Side-chain changes in a minibinder against a CoA-binding domain-containing protein from Deinococci

The surface that the binder covered on this CoA-binding domain-containing protein from Deinococci consisted mostly of loops, with a few helical residues. Prolines and other nonpolar side chains lay alongside several arginines, an aspartate and exposed backbone. The 68-residue minibinder met this surface mainly through its first helix, with further contacts from its second. All structures and effects on binding described here were computed, and would have to be confirmed by experiment.

Target sequence: MNDQELRAYLSQAKTIAVLGAHKDPSRPAHYVPRYLREQGYRVLPVNPRFQGEELFGEEAVASLLDLKEPVDILDVFRPPSALMDHLPEVLALRPGLVWLQSGIRHPEFEKALKEAGIPVVADRCLMVEHKRLFRGPLPL

Starting binder sequence: SNRMKRDYDNYMSFFYRALEEDDEKEALNVAEFAIKLFFGGSAEEFKKRFEKEFPKPDKLRKLRKLLH

A model of the two together, with the target as the first chain:
Amino acid sequence: MNDQELRAYLSQAKTIAVLGAHKDPSRPAHYVPRYLREQGYRVLPVNPRFQGEELFGEEAVASLLDLKEPVDILDVFRPPSALMDHLPEVLALRPGLVWLQSGIRHPEFEKALKEAGIPVVADRCLMVEHKRLFRGPLPL
Amino acid sequence: SNRMKRDYDNYMSFFYRALEEDDEKEALNVAEFAIKLFFGGSAEEFKKRFEKEFPKPDKLRKLRKLLH
Repeated sequence: MNDQELRAYLSQAKTIAVLGAHKDPSRPAHYVPRYLREQGYRVLPVNPRFQGEELFGEEAVASLLDLKEPVDILDVFRPPSALMDHLPEVLALRPGLVWLQSGIRHPEFEKALKEAGIPVVADRCLMVEHKRLFRGPLPL
Repeated sequence: SNRMKRDYDNYMSFFYRALEEDDEKEALNVAEFAIKLFFGGSAEEFKKRFEKEFPKPDKLRKLRKLLH
């Protein structure tokens, strides 16, 4: 996916679900979604560990199946080895884009989403890419 | 680098969650990735770092069983 396509997805998106969201501010699974909320996205935290707690102005749900609205971007903080277990719920959700955070890729999972017509970005930090695409180059 | 720190923090959180869920297969898979990526293949260094960051007795017992 090129930068023009990424800019289009990010500028049109309203709702981002975060699979594996975390409440510890020192973790990327917290500070990345917090950045996205600060940019104006509605951020839906998904993690059974924090079900019922408020994160990013929303009540955390246990499963993608508990989400009651369309999701434009699914932001994934789950290990590669867990991704295939999530595949049925991701296909049922049908997000507009799946984003696997840095250090996370799984060729079989990515292929299954591509074949289902769901675009995938893998092994990149959504916060870093958003800053690059909408704020110009980062300071050295 | 910031990327390596982000990846590290993610994998430690993934491992902790797998232990909490008693998912030994997932815990081993995550540990294998983390040991290779961040600890030069040293399971001993991974164990020492996890014990320092997460000194809870039940998690430490599970850790030692998995990575003996």

Each round altered the running best, initially the starting design, and was compared with it. Changes always refer to binder residues.

Round 1 made F14->L in the first helix, where the phenylalanine lay against target F77, R78, P79 and I104. The variant was predicted to bind worse and could not be placed reliably on the target. Leucine probably filled this site less completely than the broad aromatic ring.

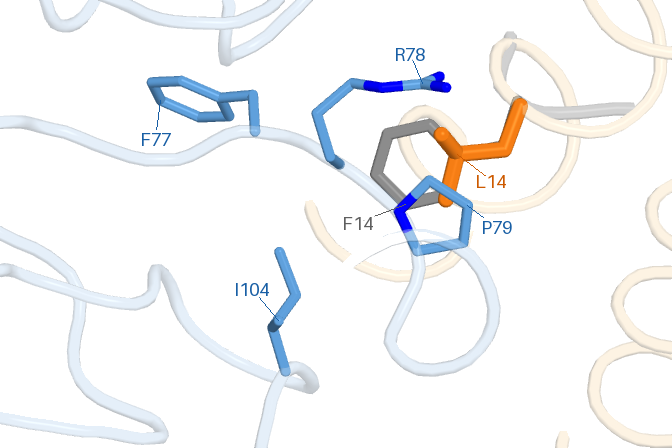
F14->L overlaid on the earlier pose, with the old side chain gray, the new one orange and target F77, R78, P79 and I104 blue. Dashes in these pictures mark polar contacts in a single prediction; the text counts only contacts that most of the models share.

Round 2 combined E20->D + V30->I. Binder E20 formed a salt bridge with target R49, and V30, in the second helix, rested on target P79. Predicted binding was greatly reduced, with no dependable binding mode. Aspartate may have fallen short of the arginine, or isoleucine may have crowded the proline.

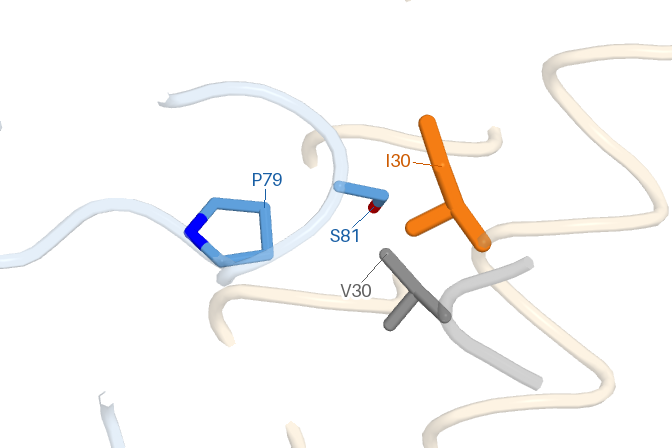
V30->I on the earlier pose, beside target P79 and S81.

Round 3 introduced K59->Y in the fourth helix, where the lysine had no persistent contact with the target. The change was computed to be favorable and was carried forward. The tyrosine made no lasting contact either, and binder E26 stopped packing against target S81, so the contacts did not explain the gain.

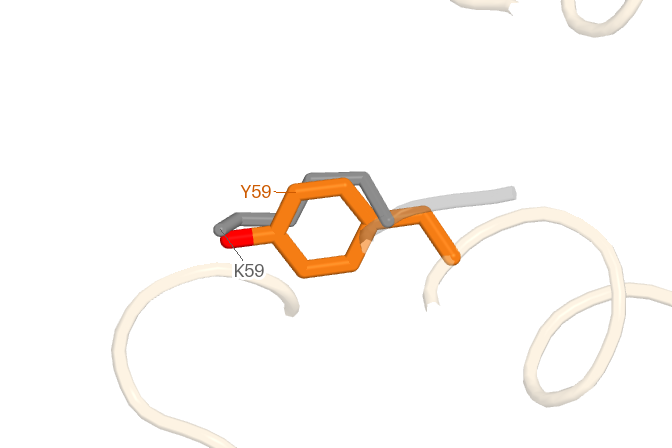
K59->Y, with no target residue near enough to be drawn.

In round 4, F33->E replaced a second-helix ring that touched target P80. Predicted binding was essentially unchanged, and the running best stood. E33 did not engage the target, and binder Y11 also lost its packing against P80, suggesting that the ring at position 33 was dispensable.

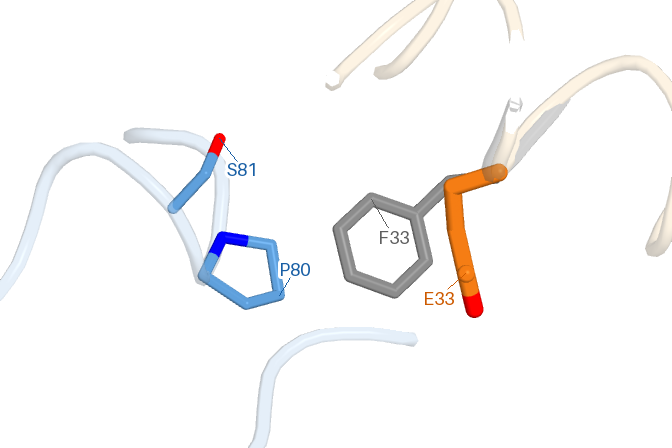
F33->E near target P80 and S81.

Round 5 tested D9->N, at a first-helix aspartate lying against target P28. The modelled interface deteriorated sharply, leaving the binder's position uncertain. Asparagine has nearly the same shape but no charge, so attraction to target R27, the aspartate's salt-bridge partner in the starting design, may have mattered.

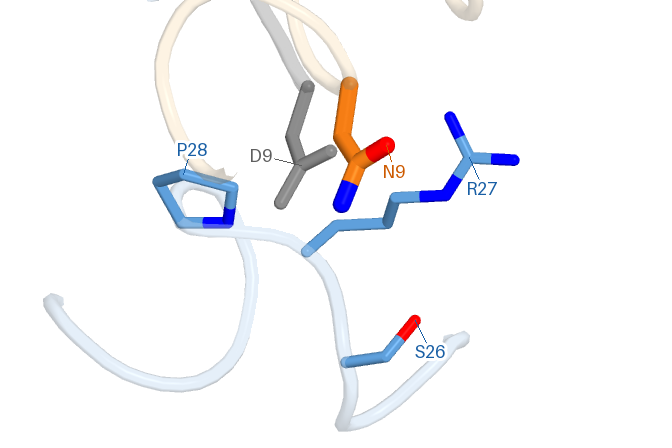
D9->N on the earlier pose, with target S26, R27 and P28.

Round 6 made N10->L, where the asparagine sat against target P28 and F77. This was expected to hurt binding severely, and no reliable complex emerged. Despite those nonpolar neighbors, the site may require a compact polar group able to pair with nearby target backbone.

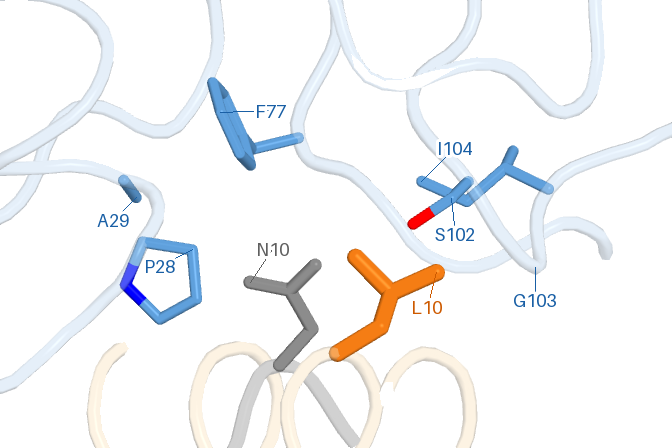
N10->L on the earlier pose, among target P28, F77, S102 and I104.

Round 7 applied F14->M to the ring contacting target F77, R78, P79 and I104. The variant was predicted to bind far worse and had no well-defined placement. As with leucine, hydrophobicity alone seemed a poor substitute for a flat, rigid ring.

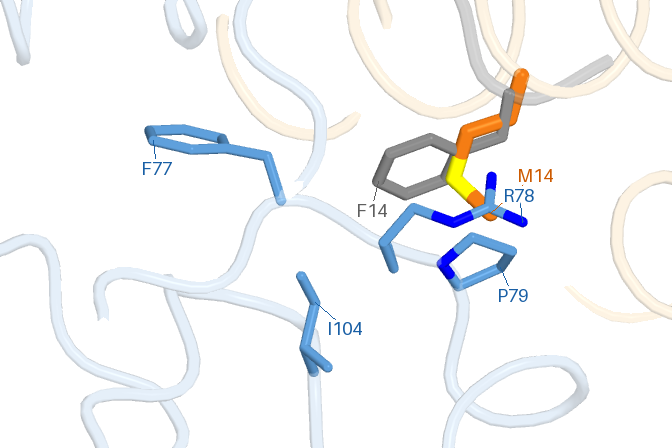
F14->M on the earlier pose, against target F77, R78, P79 and I104.

Round 8 paired D7->E + D9->H. Binder D7 touched and hydrogen-bonded to target S102, while D9 met target P28. The pair was computed to be strongly unfavorable, and its contacts could not be assigned. Losing the charge at position 9 would fit round 5, although the longer glutamate could also have contributed.

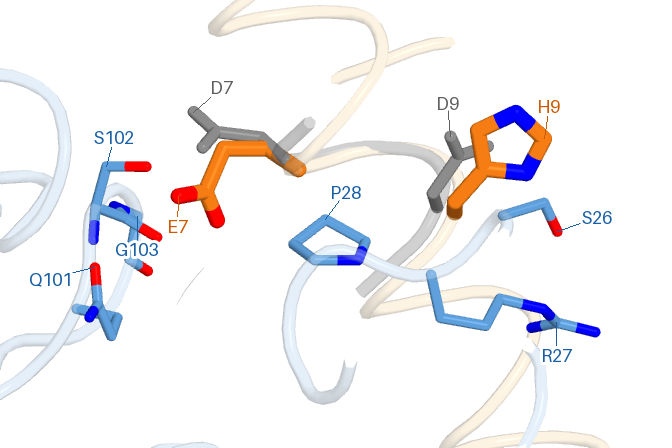
D7->E + D9->H on the earlier pose, near target R27, P28, S102 and G103.

In round 9, N10->V replaced the amide beside target P28 and F77. Predicted binding fell steeply, and the binder found no convincing orientation. Valine, like leucine, cannot form side-chain hydrogen bonds, and its branching near the backbone may also have strained the helix.

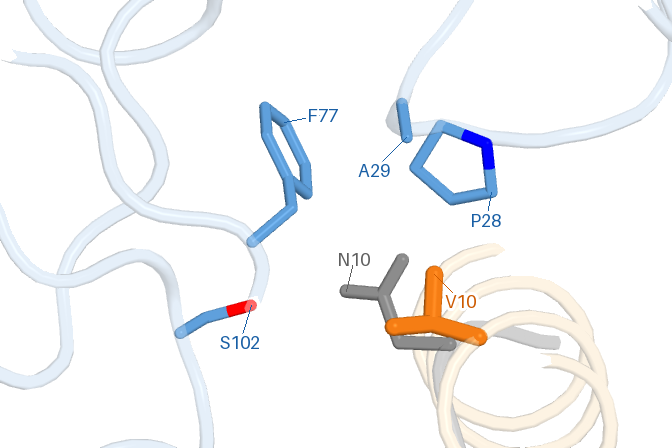
N10->V on the earlier pose, with target P28, A29, F77 and S102.

Round 10 made E20->I at the glutamate paired with target R49. The modelled interface deteriorated greatly, with no trustworthy arrangement of the two chains. The likely cause was the exchange of a salt bridge for a nonpolar group facing an arginine.

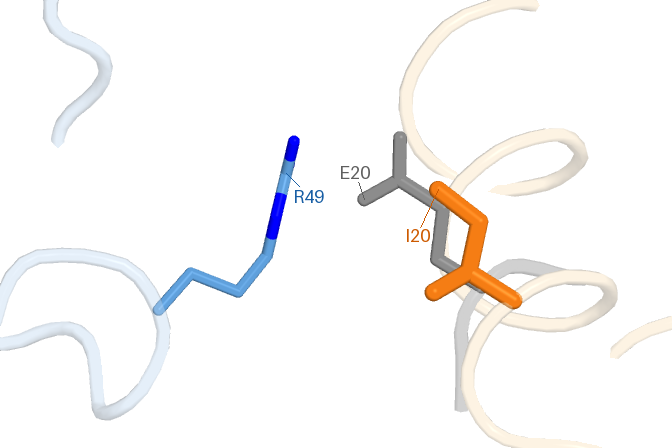
E20->I on the earlier pose, opposite target R49.

Round 11 combined Y11->F + F33->I. Both original rings touched target P80, and the tyrosine also hydrogen-bonded to the backbone of target G103. The variant was predicted to bind much worse and could not be positioned with confidence. Since position 33 had tolerated glutamate, the missing tyrosine hydroxyl was the likelier cause, though it was not tested alone.

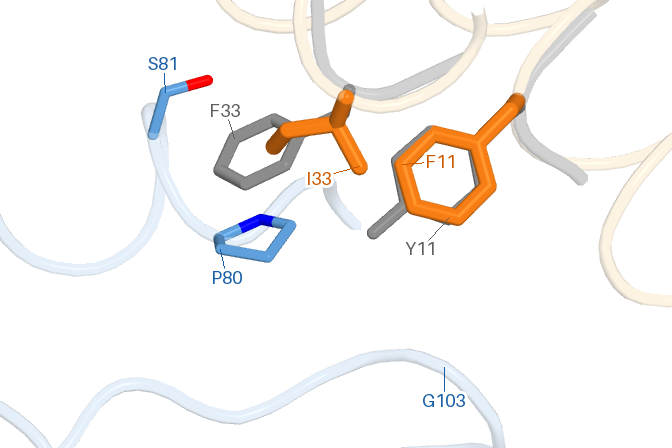
Y11->F + F33->I on the earlier pose, near target P80, S81 and G103.

Round 12 introduced R17->E + N29->R. Binder R17 hydrogen-bonded to target N47 and lay against P48, R49 and the similarly charged R78, while binder N29 touched target S81. Predicted binding was reduced. E17 touched only target H22, and R29 stayed on S81. Elsewhere, binder R6 moved from target P28 and Y31 to V128, binder D7 switched its hydrogen bond from target S102 to the G103 backbone, and binder R3 gained one to the target D123 backbone. Any relief of repulsion at position 17 may have been offset by lost packing or by the added arginine.

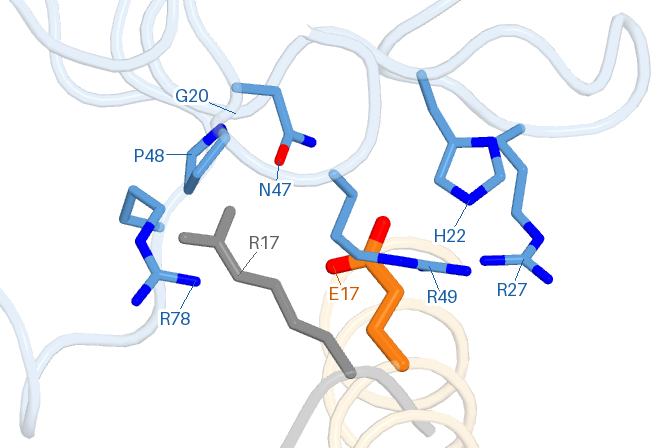
R17->E among target H22, R27, N47, P48, R49 and R78.

Round 13 tested F14->Y + E26->R. The phenylalanine occupied the site around target F77 and I104, and the glutamate hydrogen-bonded to target S81. Together the changes were expected to hurt binding greatly, and the bound geometry was unresolved. There may have been no room for a hydroxyl, or the new arginine may have been repelled by target R78.

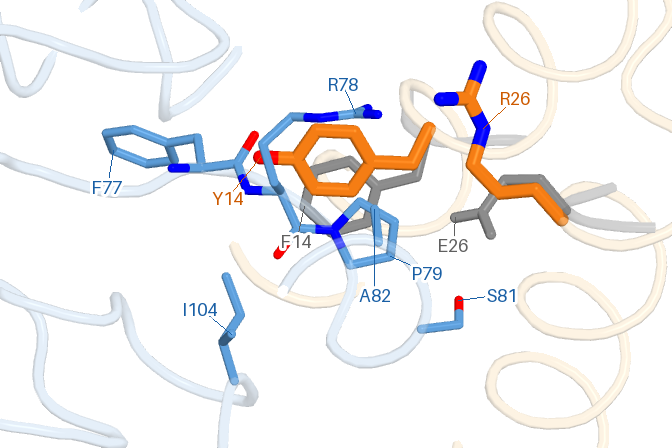
F14->Y + E26->R on the earlier pose, with target F77, R78, P79, S81 and I104.

In round 14, R3->E + F33->Y altered an arginine salt-bridged to target D123 and the ring on target P80. The combination was computed to be highly unfavorable and yielded no credible pose. Placing an acid opposite D123 was a plausible cause, although a cost from the tyrosine could not be excluded.

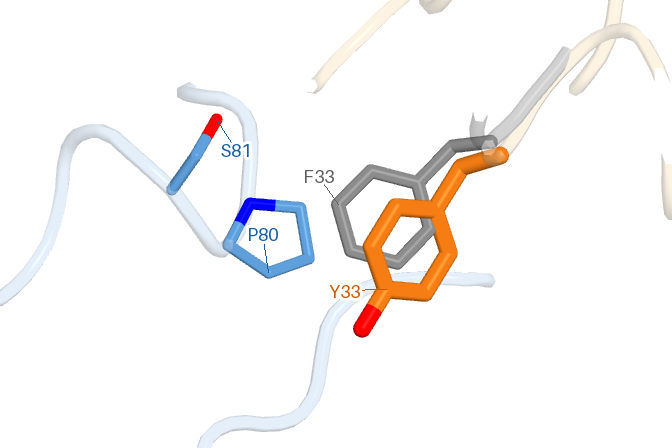
F33->Y on the earlier pose, beside target P80 and S81.

Round 15 made N10->Y + F14->N, at two residues one helical turn apart that both touched target F77. Predicted binding dropped sharply, and the binder's placement became unreliable. Swapping the aromatic and small polar side chains probably overfilled one site and underfilled the other.

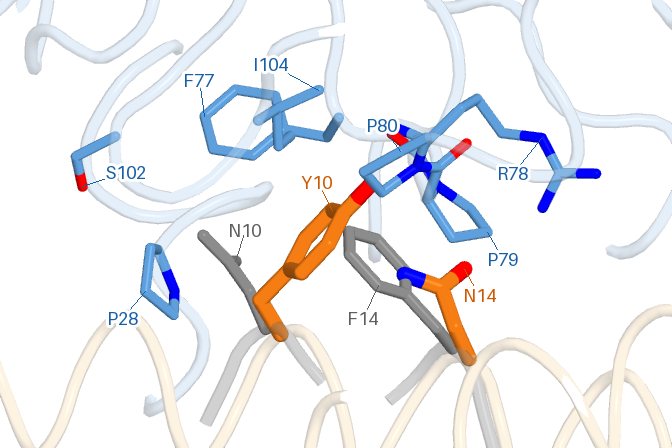
N10->Y + F14->N on the earlier pose, near target P28, F77, P79, S102 and I104.

Round 16 combined R17->S + F33->E, replacing the arginine that met target N47, P48, R49 and R78 and the ring that met target P80. The modelled interface improved greatly, and the variant became the running best. S17 hydrogen-bonded to target R27, whereas E33 had no persistent partner. Binder R6 and D7 shifted much as in round 12, so those shifts alone were unlikely to explain the gain. Because F33->E by itself had been neutral, the serine was probably responsible. It removed a bulky positive group from among the target's arginines and made a hydrogen bond that glutamate had not.

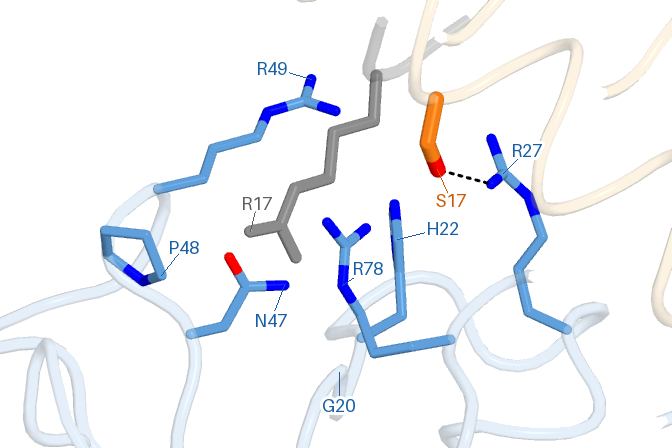
R17->S among target H22, R27, N47, P48, R49 and R78.

Round 17 tested R3->N + E20->Q. Binder R3 paired with target D123, though close to target R105, and binder E20 now formed salt bridges with both target R27 and R49. The variant was predicted to bind worse. N3 lost steady contact with the target, while Q20 kept hydrogen bonds to both arginines. Neutral amides apparently could not replace the charge pairs, but the cost of each change was not separated.

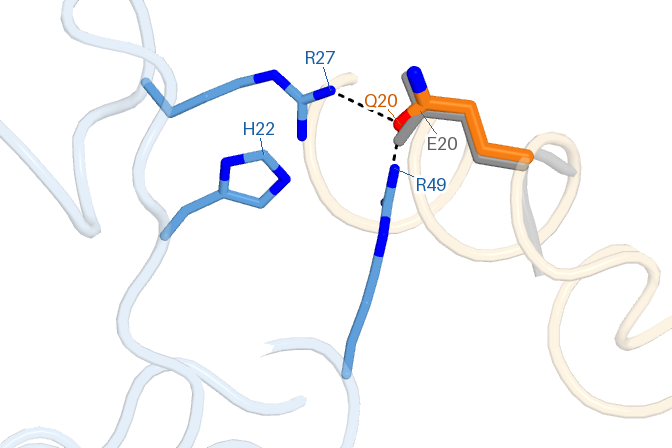
E20->Q with target H22, R27 and R49.

Round 18 made D7->N, where the aspartate hydrogen-bonded to the backbone of target G103 and lay near the similarly charged target D123. Predicted binding stayed about the same, and the change was not kept. N7 preserved the hydrogen bond and also touched target S102, suggesting that the charge here mattered little on balance.

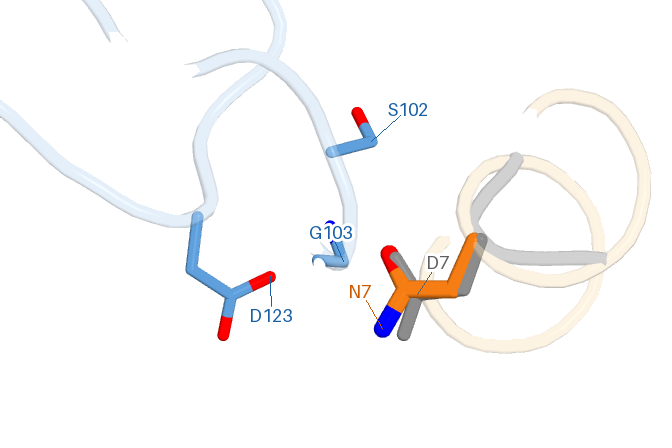
D7->N beside target S102, G103 and D123.

Round 19 paired D7->A + Y16->L, at the same aspartate on target G103 and a tyrosine lying against target R27. Predicted binding was improved, and both changes were retained. A7 rested on target S102 without the hydrogen bond, and L16 remained against R27. Alanine and leucine both favor helices and may have steadied the first helix, but neither change was tested alone.

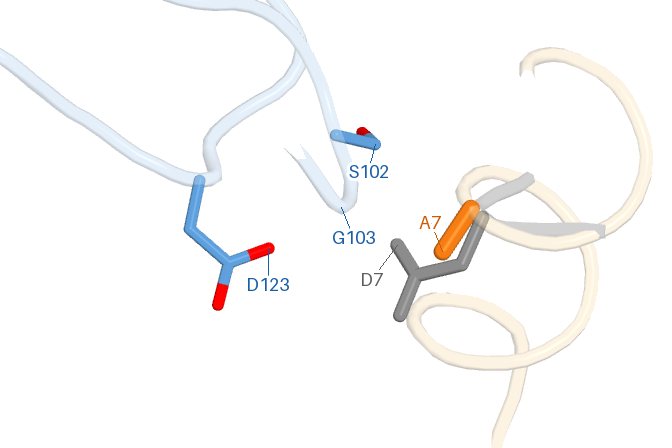
D7->A beside target S102, G103 and D123.

The best design overall was that of round 19, carrying D7->A + Y16->L + R17->S + F33->E + K59->Y. It was predicted to bind far better than the starting design, and its interface was modelled with confidence.

Final binder sequence: SNRMKRAYDNYMSFFLSALEEDDEKEALNVAEEAIKLFFGGSAEEFKKRFEKEFPKPDYLRKLRKLLH

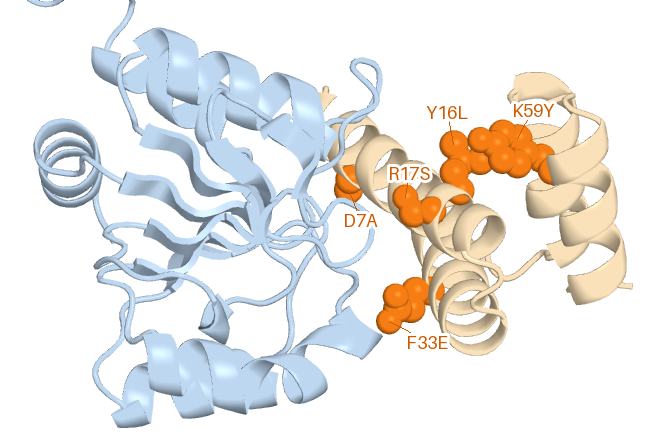
The final complex, with the target pale blue, the binder pale orange and side chains that differ from the start as orange spheres.

The predictions favored an interface centered on binder positions 10, 11 and 14. Position 14 called for phenylalanine against target F77, R78, P79 and I104. Position 10 suited asparagine, which in the final model touched target P28 and F77 and hydrogen-bonded to the S102 backbone. Position 11 probably needed tyrosine to reach the target G103 backbone.

Around this center, the predictions favored complementary charge: glutamate at binder position 20 for target R27 and R49, aspartate at position 9 despite its lack of a steady contact in the final model, and probably arginine at position 3 for target D123. Binder E21 and E26 added salt bridges to target R49 and R78, respectively. A small polar residue suited position 17, alanine at 7 and leucine at 16 were favorable together, and position 33 needed no ring. The predictions argued against aliphatic replacements at positions 10 and 14, neutralizing the acids at 9 and 20, and a long positive side chain at 17 among the target's arginines.